The target is a pyruvate kinase C-terminal domain-containing protein.

Target sequence: MPNEVWKTVYFEKAGRENTDETLSLAKERAEKLGIRNVVIASITGATGVKASEVFKGFNLVVVTSVAGFEEPNVQNFLPGNRAIIGESGAKMATAAHAFGTLGRAVRKKFNTIQVDEIIANVLRLFGQGVKVACEVSCMAVDAGLLRTDEDAVAIGGTKYGSDTAIIIRPSNTHTFFDARIREIICKPRL

Starting nanobody, numbered sequentially rather than by an antibody scheme: QVQLVESGGGLVQAGGSLRLSCAASGFTFSIDWMRWYRQAPGKEREWVAAIDPEDGTTYYADSVKGRFTISRDNAKNTVYLQMNSLKPEDTAVYYCNVLQILNELSGKNYWGQGTQVTVSA

Backbone model:
Amino acid sequence: MPNEVWKTVYFEKAGRENTDETLSLAKERAEKLGIRNVVIASITGATGVKASEVFKGFNLVVVTSVAGFEEPNVQNFLPGNRAIIGESGAKMATAAHAFGTLGRAVRKKFNTIQVDEIIANVLRLFGQGVKVACEVSCMAVDAGLLRTDEDAVAIGGTKYGSDTAIIIRPSNTHTFFDARIREIICKPRL
Amino acid sequence: QVQLVESGGGLVQAGGSLRLSCAASGFTFSIDWMRWYRQAPGKEREWVAAIDPEDGTTYYADSVKGRFTISRDNAKNTVYLQMNSLKPEDTAVYYCNVLQILNELSGKNYWGQGTQVTVSA
């Protein structure tokens, strides 16, 4: 096949103001490539609800924060948003975070940075959104909601909302180096 | 220093109304979620209402939809809960909560000390 030329959109500012454009760009590229798998992080579900409208007909996986991230037994995902997302046919995953659960525990107990935290910081050279996108793709695979032999659009961001979308061949967390970031659709120029 | 101070609780007859206020300091309301929770005696704390910091979209638990309204005043860093058509089952300690967003996978919760609402038959 011949080489393809496609755009990458670089946002001047990071953050949630880019959410609608990020989702639109991600959908455009997914349709062009025939990709049906989409994974997105959503702590309250508000971003997930937006995604469920944009990605109707896709295999959309909304990844929540792990229960008890800071305070035991606390989930920040809003029940009303869970209902809306479920009714749309989207799937939801709640699990330990791929790049910081046991590593964070070891660091907090023993003040020693861990390899998963180093991997996360290497990914942050491309921005927080690329790190989050890779992380949720692993979590979705580990939950059995994405296959490792199909490409996906993975969506993350800087703080609240979305400002980053990538095309990834995803992997399990324990096989992360089998993953392939194939394209960056958009990200903050940072 | 993070600080949340609730006010406006009290005793009210069924069918009555109350307005709760929560003054927040040490937060940026444009990026942090303001929420209300409640806890009845012997029960777990439950979510009641939330307001999205970006566009002001409001969210409610099914048990309070149509009766309660959350709102905010960003200039005062204050969130409100207007409670109408109160029922005895609304009796609880009401807590103000701020969800400080770290990213779409991570957040930090801050809690006020709570204000008592008692609805008599």

All structures and changes in binding described here are predictions, not measurements.

The first round introduces W33Y in CDR1, and scoring against the target places its predicted binding above that of the starting design. The tryptophan lies against target residues T44, A46, L78 and Y160. Tyrosine gives up A46 and L78, but stays against T44 and Y160 and forms hydrogen bonds to both. This partly polar patch appears to reward a well-placed hydroxyl more than a broader ring. The W33Y design becomes the reference, the best design so far, on which further mutations are made.

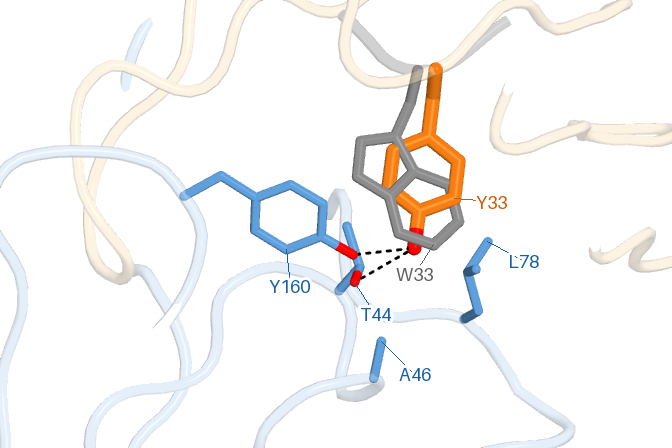
W33Y beside target T44, A46, L78 and Y160, with the old side chain in gray, the new one in orange and target residues in blue. Dashes in these pictures mark polar contacts in a single prediction; the description keeps to bonds found in a majority of the models.

If S106N is made in CDR3, the nanobody is expected to bind less well than the reference. Serine rests against target F69, and asparagine keeps that contact while adding a hydrogen bond to target H97. The contacts do not explain the decline, although they show that an added hydrogen bond need not be a net gain. S106 is retained.

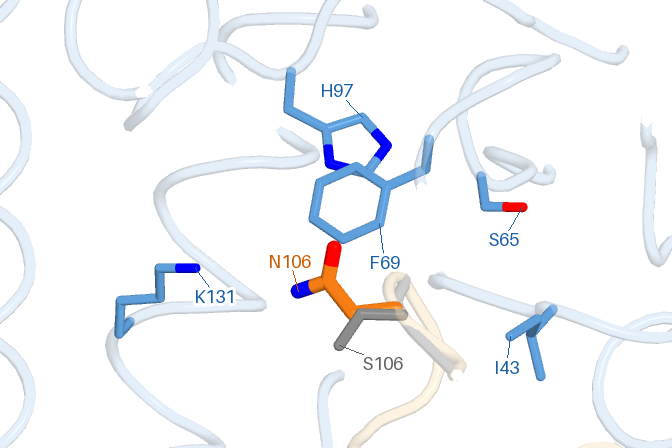
S106N among target I43, S65, F69, H97 and K131.

With K108R, also in CDR3, predicted binding holds at about the level of the reference. Lysine already lies along target E70, and arginine adds a salt bridge to the same residue. Water competes for charged groups, which may be why the pairing brings no clear benefit. The mutation is not adopted in this round.

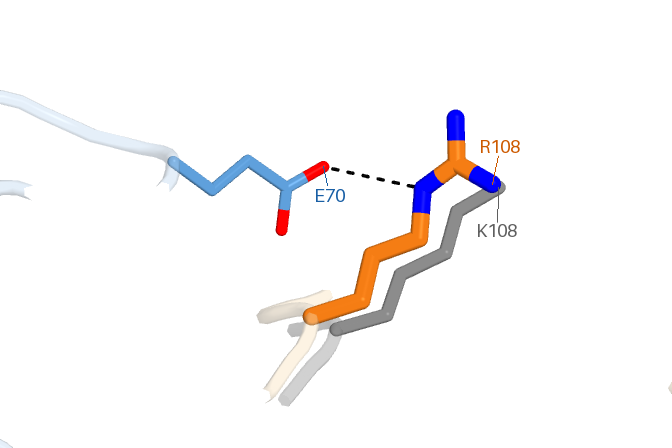
K108R next to target E70.

Scoring of A50I, in CDR2, puts its predicted binding below the reference. Alanine only grazes target L78, whereas isoleucine presses against both L78 and P79. Around it, however, binder W47 loses its contact with L78, and the hydrogen bonds from binder Y33 to target T44 and from binder R35 to target N76 disappear. Although binder N103 gains contact with target K159, the added bulk seems to displace more useful interactions than it supplies, and A50 stays.

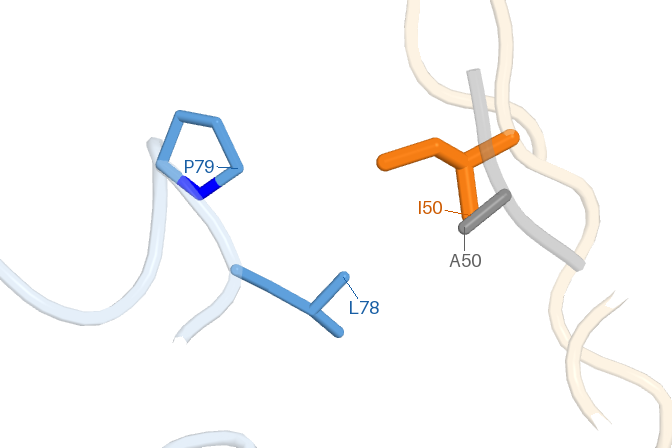
A50I with target L78 and P79.

If the CDR3 mutations L102F and N109Y are made together, the nanobody is predicted to bind far worse. Binder L102 only skims target T158 and K159, while F102 makes a backbone-to-backbone hydrogen bond with K159. At position 109, a backbone hydrogen bond to target E70 gives way to a tyrosine that spreads over target E70, E71, V74 and N76 and hydrogen bonds to N76. Meanwhile, binder R35 loses its own bond to N76, and binder L105 its backbone bond to target S65. This round alone cannot apportion the loss, and the pair is discarded.

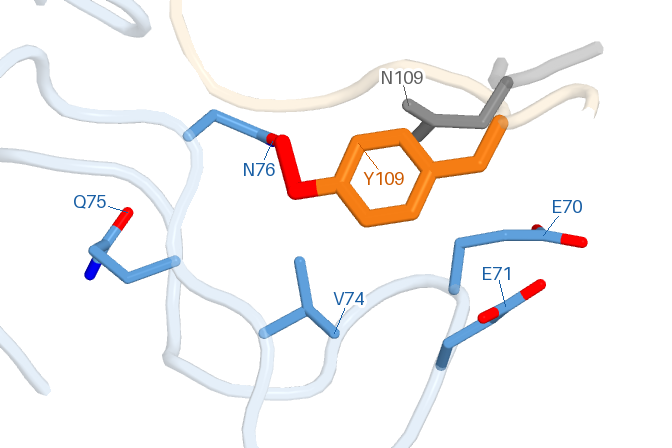
N109Y beside target E70, E71, V74, Q75 and N76.

With L102F alone, modelled binding improves. Like the leucine, the phenylalanine makes only glancing contact with target T158 and K159, and it now brushes Q128 as well. Such light contact hardly explains the gain, but binder E104 newly settles against target T47, so the effect may be an indirect one on the seating of the loop. The result also implicates N109Y, alone or in combination, in the preceding loss. L102F joins W33Y in the reference.

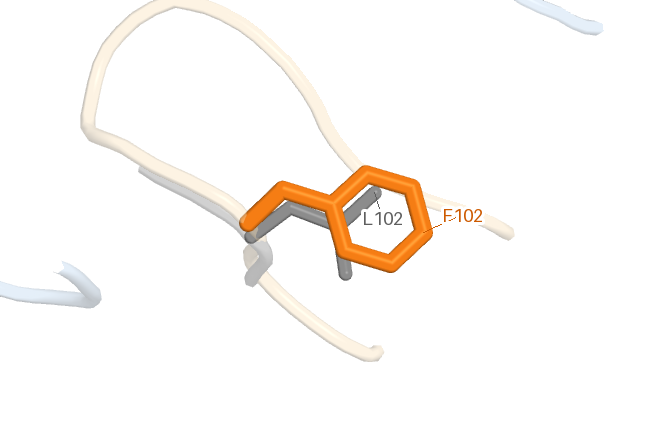
L102F, with no target residue near enough to be drawn.

Scoring of F102N together with G107D, both in CDR3, places predicted binding far below the reference. Beforehand, binder F102 lightly meets target Q128, T158 and K159, and binder G107 sits just within reach of target I43, F69 and E70. The mutant cannot be placed reliably on the target, so it offers no contacts to interpret. Removing the ring, replacing the glycine or both could be responsible, and neither change is kept.

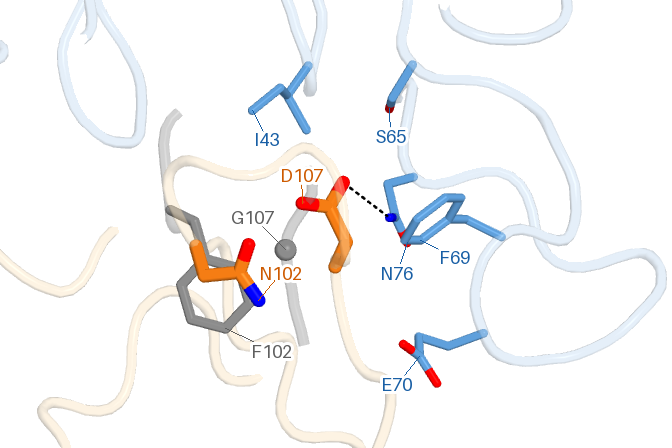
G107D and F102N, shown with target I43, S65, F69, E70 and N76.

If L99M is introduced in CDR3, binding is expected to be much weaker. Both side chains lie against target N76, so the differences arise elsewhere. Binder Y33 loses its hydrogen bond to target T44, and binder D32 and E104 no longer rest against target Y160 and T47, respectively, although E104 gains a backbone bond to target K159. Branched leucine may support the surrounding interface in a way that flexible methionine does not. L99 remains.

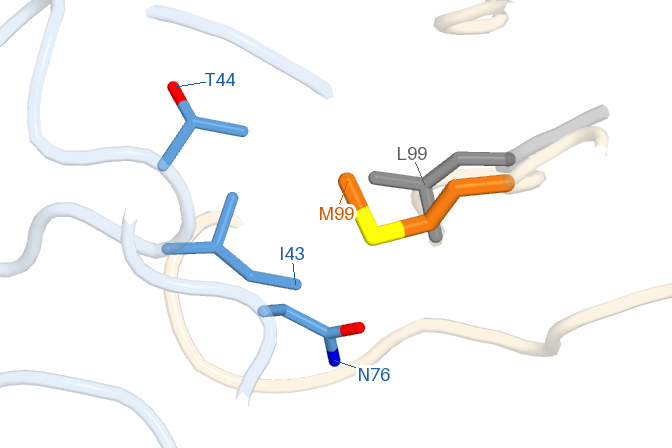
L99M near target I43, T44 and N76.

With I101T and E104F combined in CDR3, predicted binding worsens sharply. In the reference, binder I101 contacts target I43 and Y160. Binder E104 nestles among target A41, S42, T47, Y160 and G161, pairs its backbone with that of I43, and hydrogen bonds to T47 and to the backbone of I43 and G161. The mutant has no dependable bound arrangement. Threonine offers less nonpolar surface and phenylalanine cannot replace the side-chain hydrogen bonds, so either could contribute. Both are dropped.

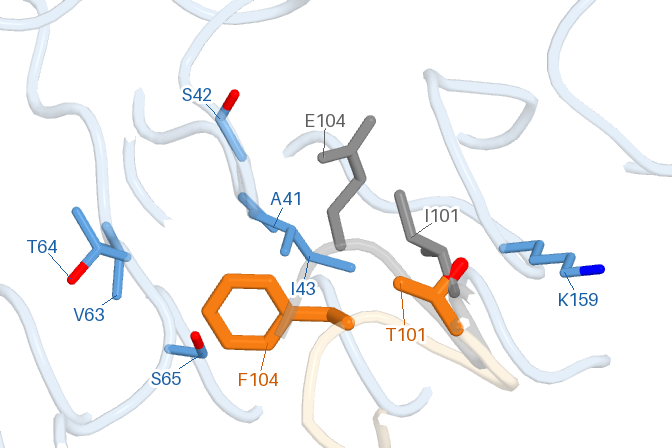
E104F and I101T with target A41, S42, I43, V63, T64, S65 and K159.

Scoring of G107L leaves its predicted binding far beneath the reference. The glycine only brushes target I43, F69 and E70, yet with leucine in its place no well-defined complex emerges. Glycine fits where there is little room and permits backbone conformations that other residues resist, and either property could matter in this part of CDR3. G107 is kept.

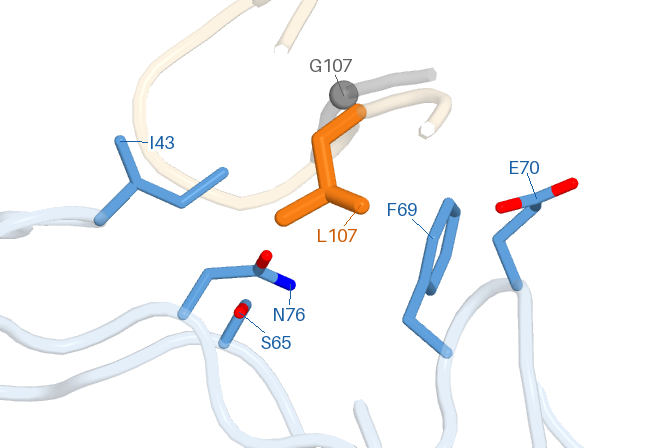
G107L among target I43, S65, F69, E70 and N76.

If I101W is made, the nanobody is predicted to bind much more weakly. The CDR3 isoleucine fits against target I43 and Y160, whereas the tryptophan variant cannot be positioned with any certainty. Both residues are hydrophobic, so size and shape are the likelier cause, with the rigid indole perhaps too large for the space. The reference is unchanged.

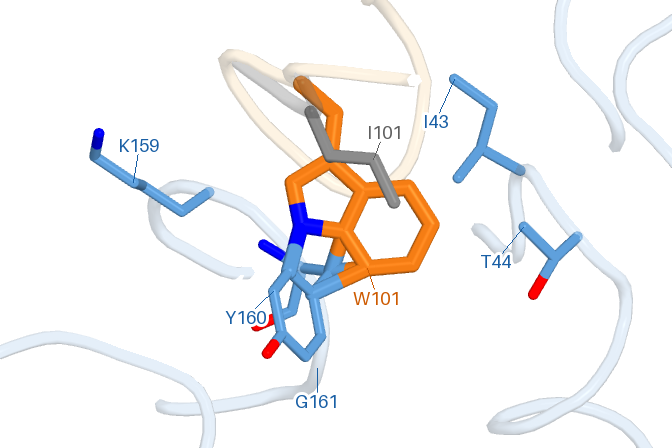
I101W beside target I43, T44, K159, Y160 and G161.

With the CDR2 pair E54G and Y59F, computed binding falls steeply. Binder E54 lies against target R16, which glycine scarcely reaches. At position 59, phenylalanine preserves the tyrosine's contact with target L78 and adds N81, but lacks the hydroxyl. Farther off, binder D32 and E104 lose their packing against target Y160 and T47, and binder L105 loses its backbone bond to target S65. These scattered losses suggest a shift in the whole interface that this round cannot assign to either mutation. The pair is set aside.

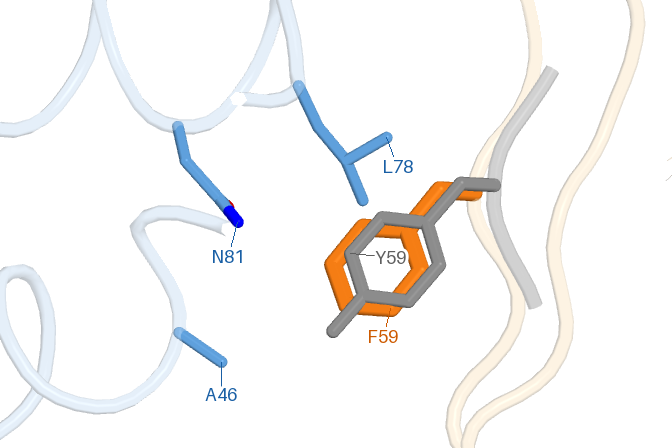
Y59F with target A46, L78 and N81.

Scoring of E104R ranks it far below the reference in predicted binding. The glutamate's hydrogen bonds to target T47 and the backbone of I43 and G161 have no identifiable replacement, because the arginine variant yields no trustworthy complex. A carboxylate accepts hydrogen bonds from hydroxyls and backbone amides, whereas the longer, positively charged arginine is a donor and is probably mismatched to this site. E104 stays.

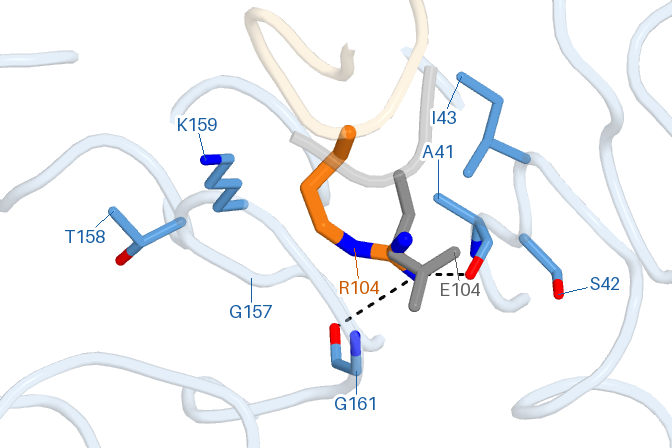
E104R among target A41, S42, I43, G157, T158, K159 and G161.

If P53V in CDR2 and K108R in CDR3 are made together, the nanobody is expected to bind better. Neither proline nor valine at position 53 has a persistent contact with the target, while R108 again adds a salt bridge to the existing contact with target E70. Binder D32 and L105 lose contact with target Y160 and V63, respectively. K108R alone is about neutral on an earlier reference, which hints that replacing the proline helps, perhaps by relaxing CDR2. However, P53V is not tested alone, so the gain belongs to the pair. Both enter the reference.

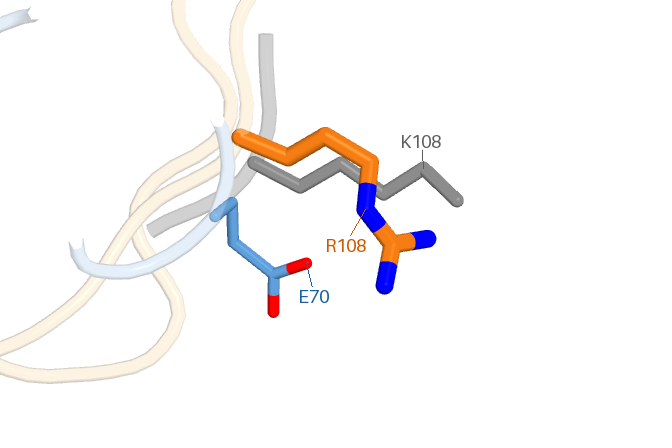
K108R and target E70.

With E104Y, modelled binding worsens greatly. The tyrosine hydrogen bonds to the backbone of target A41 and G161 and extends to V132, G156, G157 and K159, but lacks the glutamate's bonds to I43 and T47. Its neighbors rearrange: binder D32 and I101 engage target K159, the former through a salt bridge, and binder Y33 loses its hydrogen bond to target Y160. Binder L105 leaves target V132 and trades its backbone bond to S65 for simple contact. The ring seems to fit only at the expense of the polar network, and it is not kept.

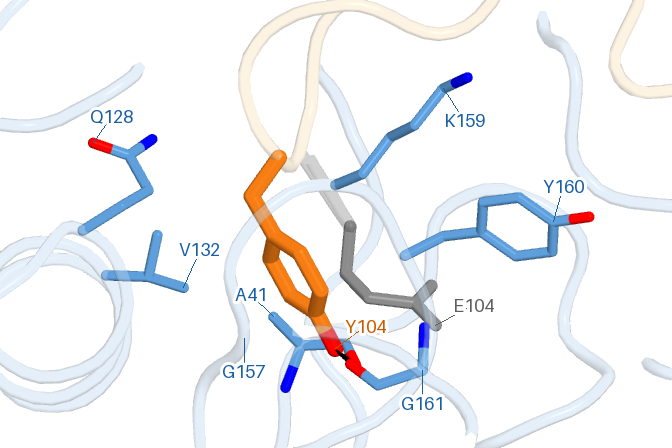
E104Y among target A41, Q128, V132, G157, K159, Y160 and G161.

Scoring of G107E puts predicted binding far below the reference. Where glycine lies lightly beside target I43, F69 and E70, glutamate leaves the bound position unresolved. Repulsion from E70 is possible, but uncharged leucine is also very costly here, so a need for small size or backbone freedom is the more consistent inference. The glycine remains.

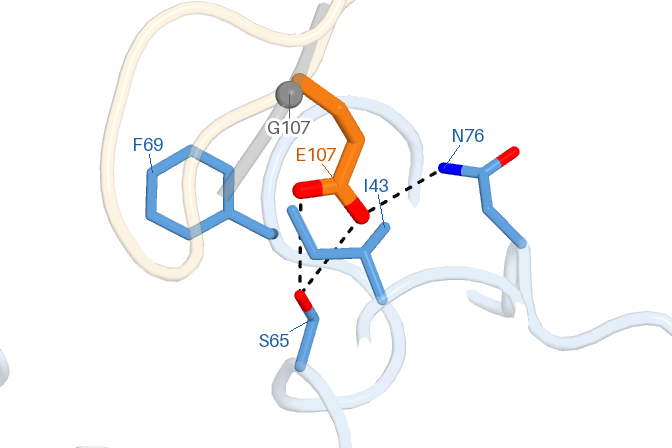
G107E near target I43, S65, F69 and N76.

If E104I is made, the nanobody is predicted to bind far less well. Isoleucine cannot reproduce the glutamate's side-chain hydrogen bonds to target T47, I43 and G161, and no reliable complex is obtained. Together with the arginine and tyrosine variants, this suggests that the site depends on the shape and hydrogen bonding of glutamate, and that merely filling it is insufficient. E104 is again retained.

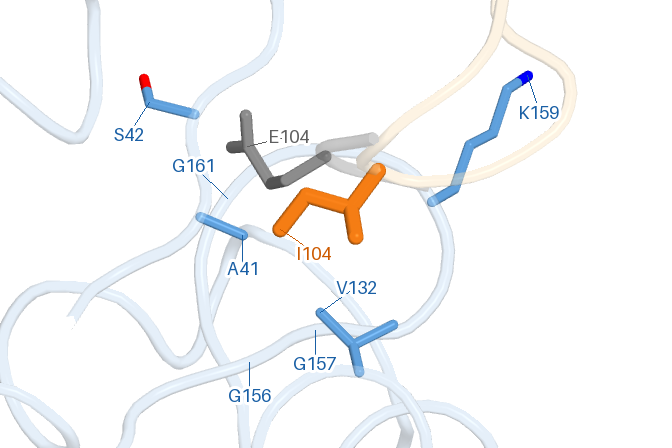
E104I with target A41, S42, V132, G156, G157, K159 and G161.

With E54G alone, predicted binding is roughly unchanged. In the current reference, the glutamate lies against target R16 and forms a salt bridge with it, while glycine makes only marginal contact. Binder D52 and D55 also pair with R16 in the reference, which may make E54 dispensable. The earlier loss with E54G and Y59F therefore more likely involves Y59F, though the reference has since changed. E54G is not adopted.

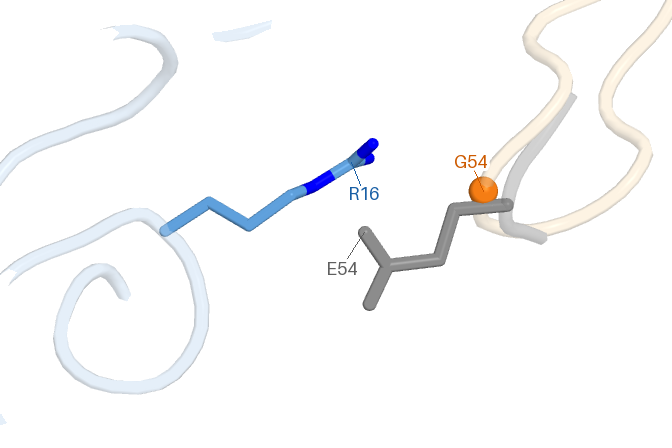
E54G beside target R16.

The best design overall carries W33Y, P53V, L102F and K108R. Its interface is modelled with confidence, and its predicted binding is far better than that of the starting nanobody.

Final sequence: QVQLVESGGGLVQAGGSLRLSCAASGFTFSIDYMRWYRQAPGKEREWVAAIDVEDGTTYYADSVKGRFTISRDNAKNTVYLQMNSLKPEDTAVYYCNVLQIFNELSGRNYWGQGTQVTVSA

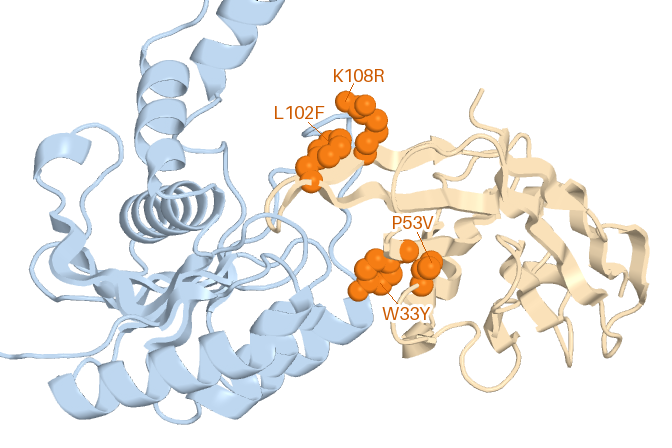
The final complex, with the target in pale blue, the binder in pale orange and the side chains that differ from the start as orange spheres.

Against this target, the predictions favor an interface centered on CDR3. Binder position 104 calls for glutamate, bonded to target T47 and the backbone of I43 and G161. Around it belong branched hydrophobic residues: I101 against target I43 and Y160, and L99 against target N76. Binder L105, which is never varied, contacts target A41, V132, E135 and V136. Glycine is favored at 107, serine over asparagine at 106, and phenylalanine over leucine at 102.

Outside that loop, the predictions prefer tyrosine at 33, hydrogen bonded to target T44 and Y160, and a small residue at 50 that leaves binder W47 against target L78. Valine at 53 is favored in combination with R108, which pairs with target E70. Acidic CDR2 residues meet target R16, although E54 can be spared, while binder R35 and N109 hydrogen bond to target N76.

The changes to avoid are replacing E104 or G107, adding bulk at 50 or 101, placing methionine at 99 and, on less direct evidence, N109Y and Y59F. A new contact is a poor guide by itself, since several mutations that gain one also disturb existing hydrogen bonds and are predicted to weaken binding.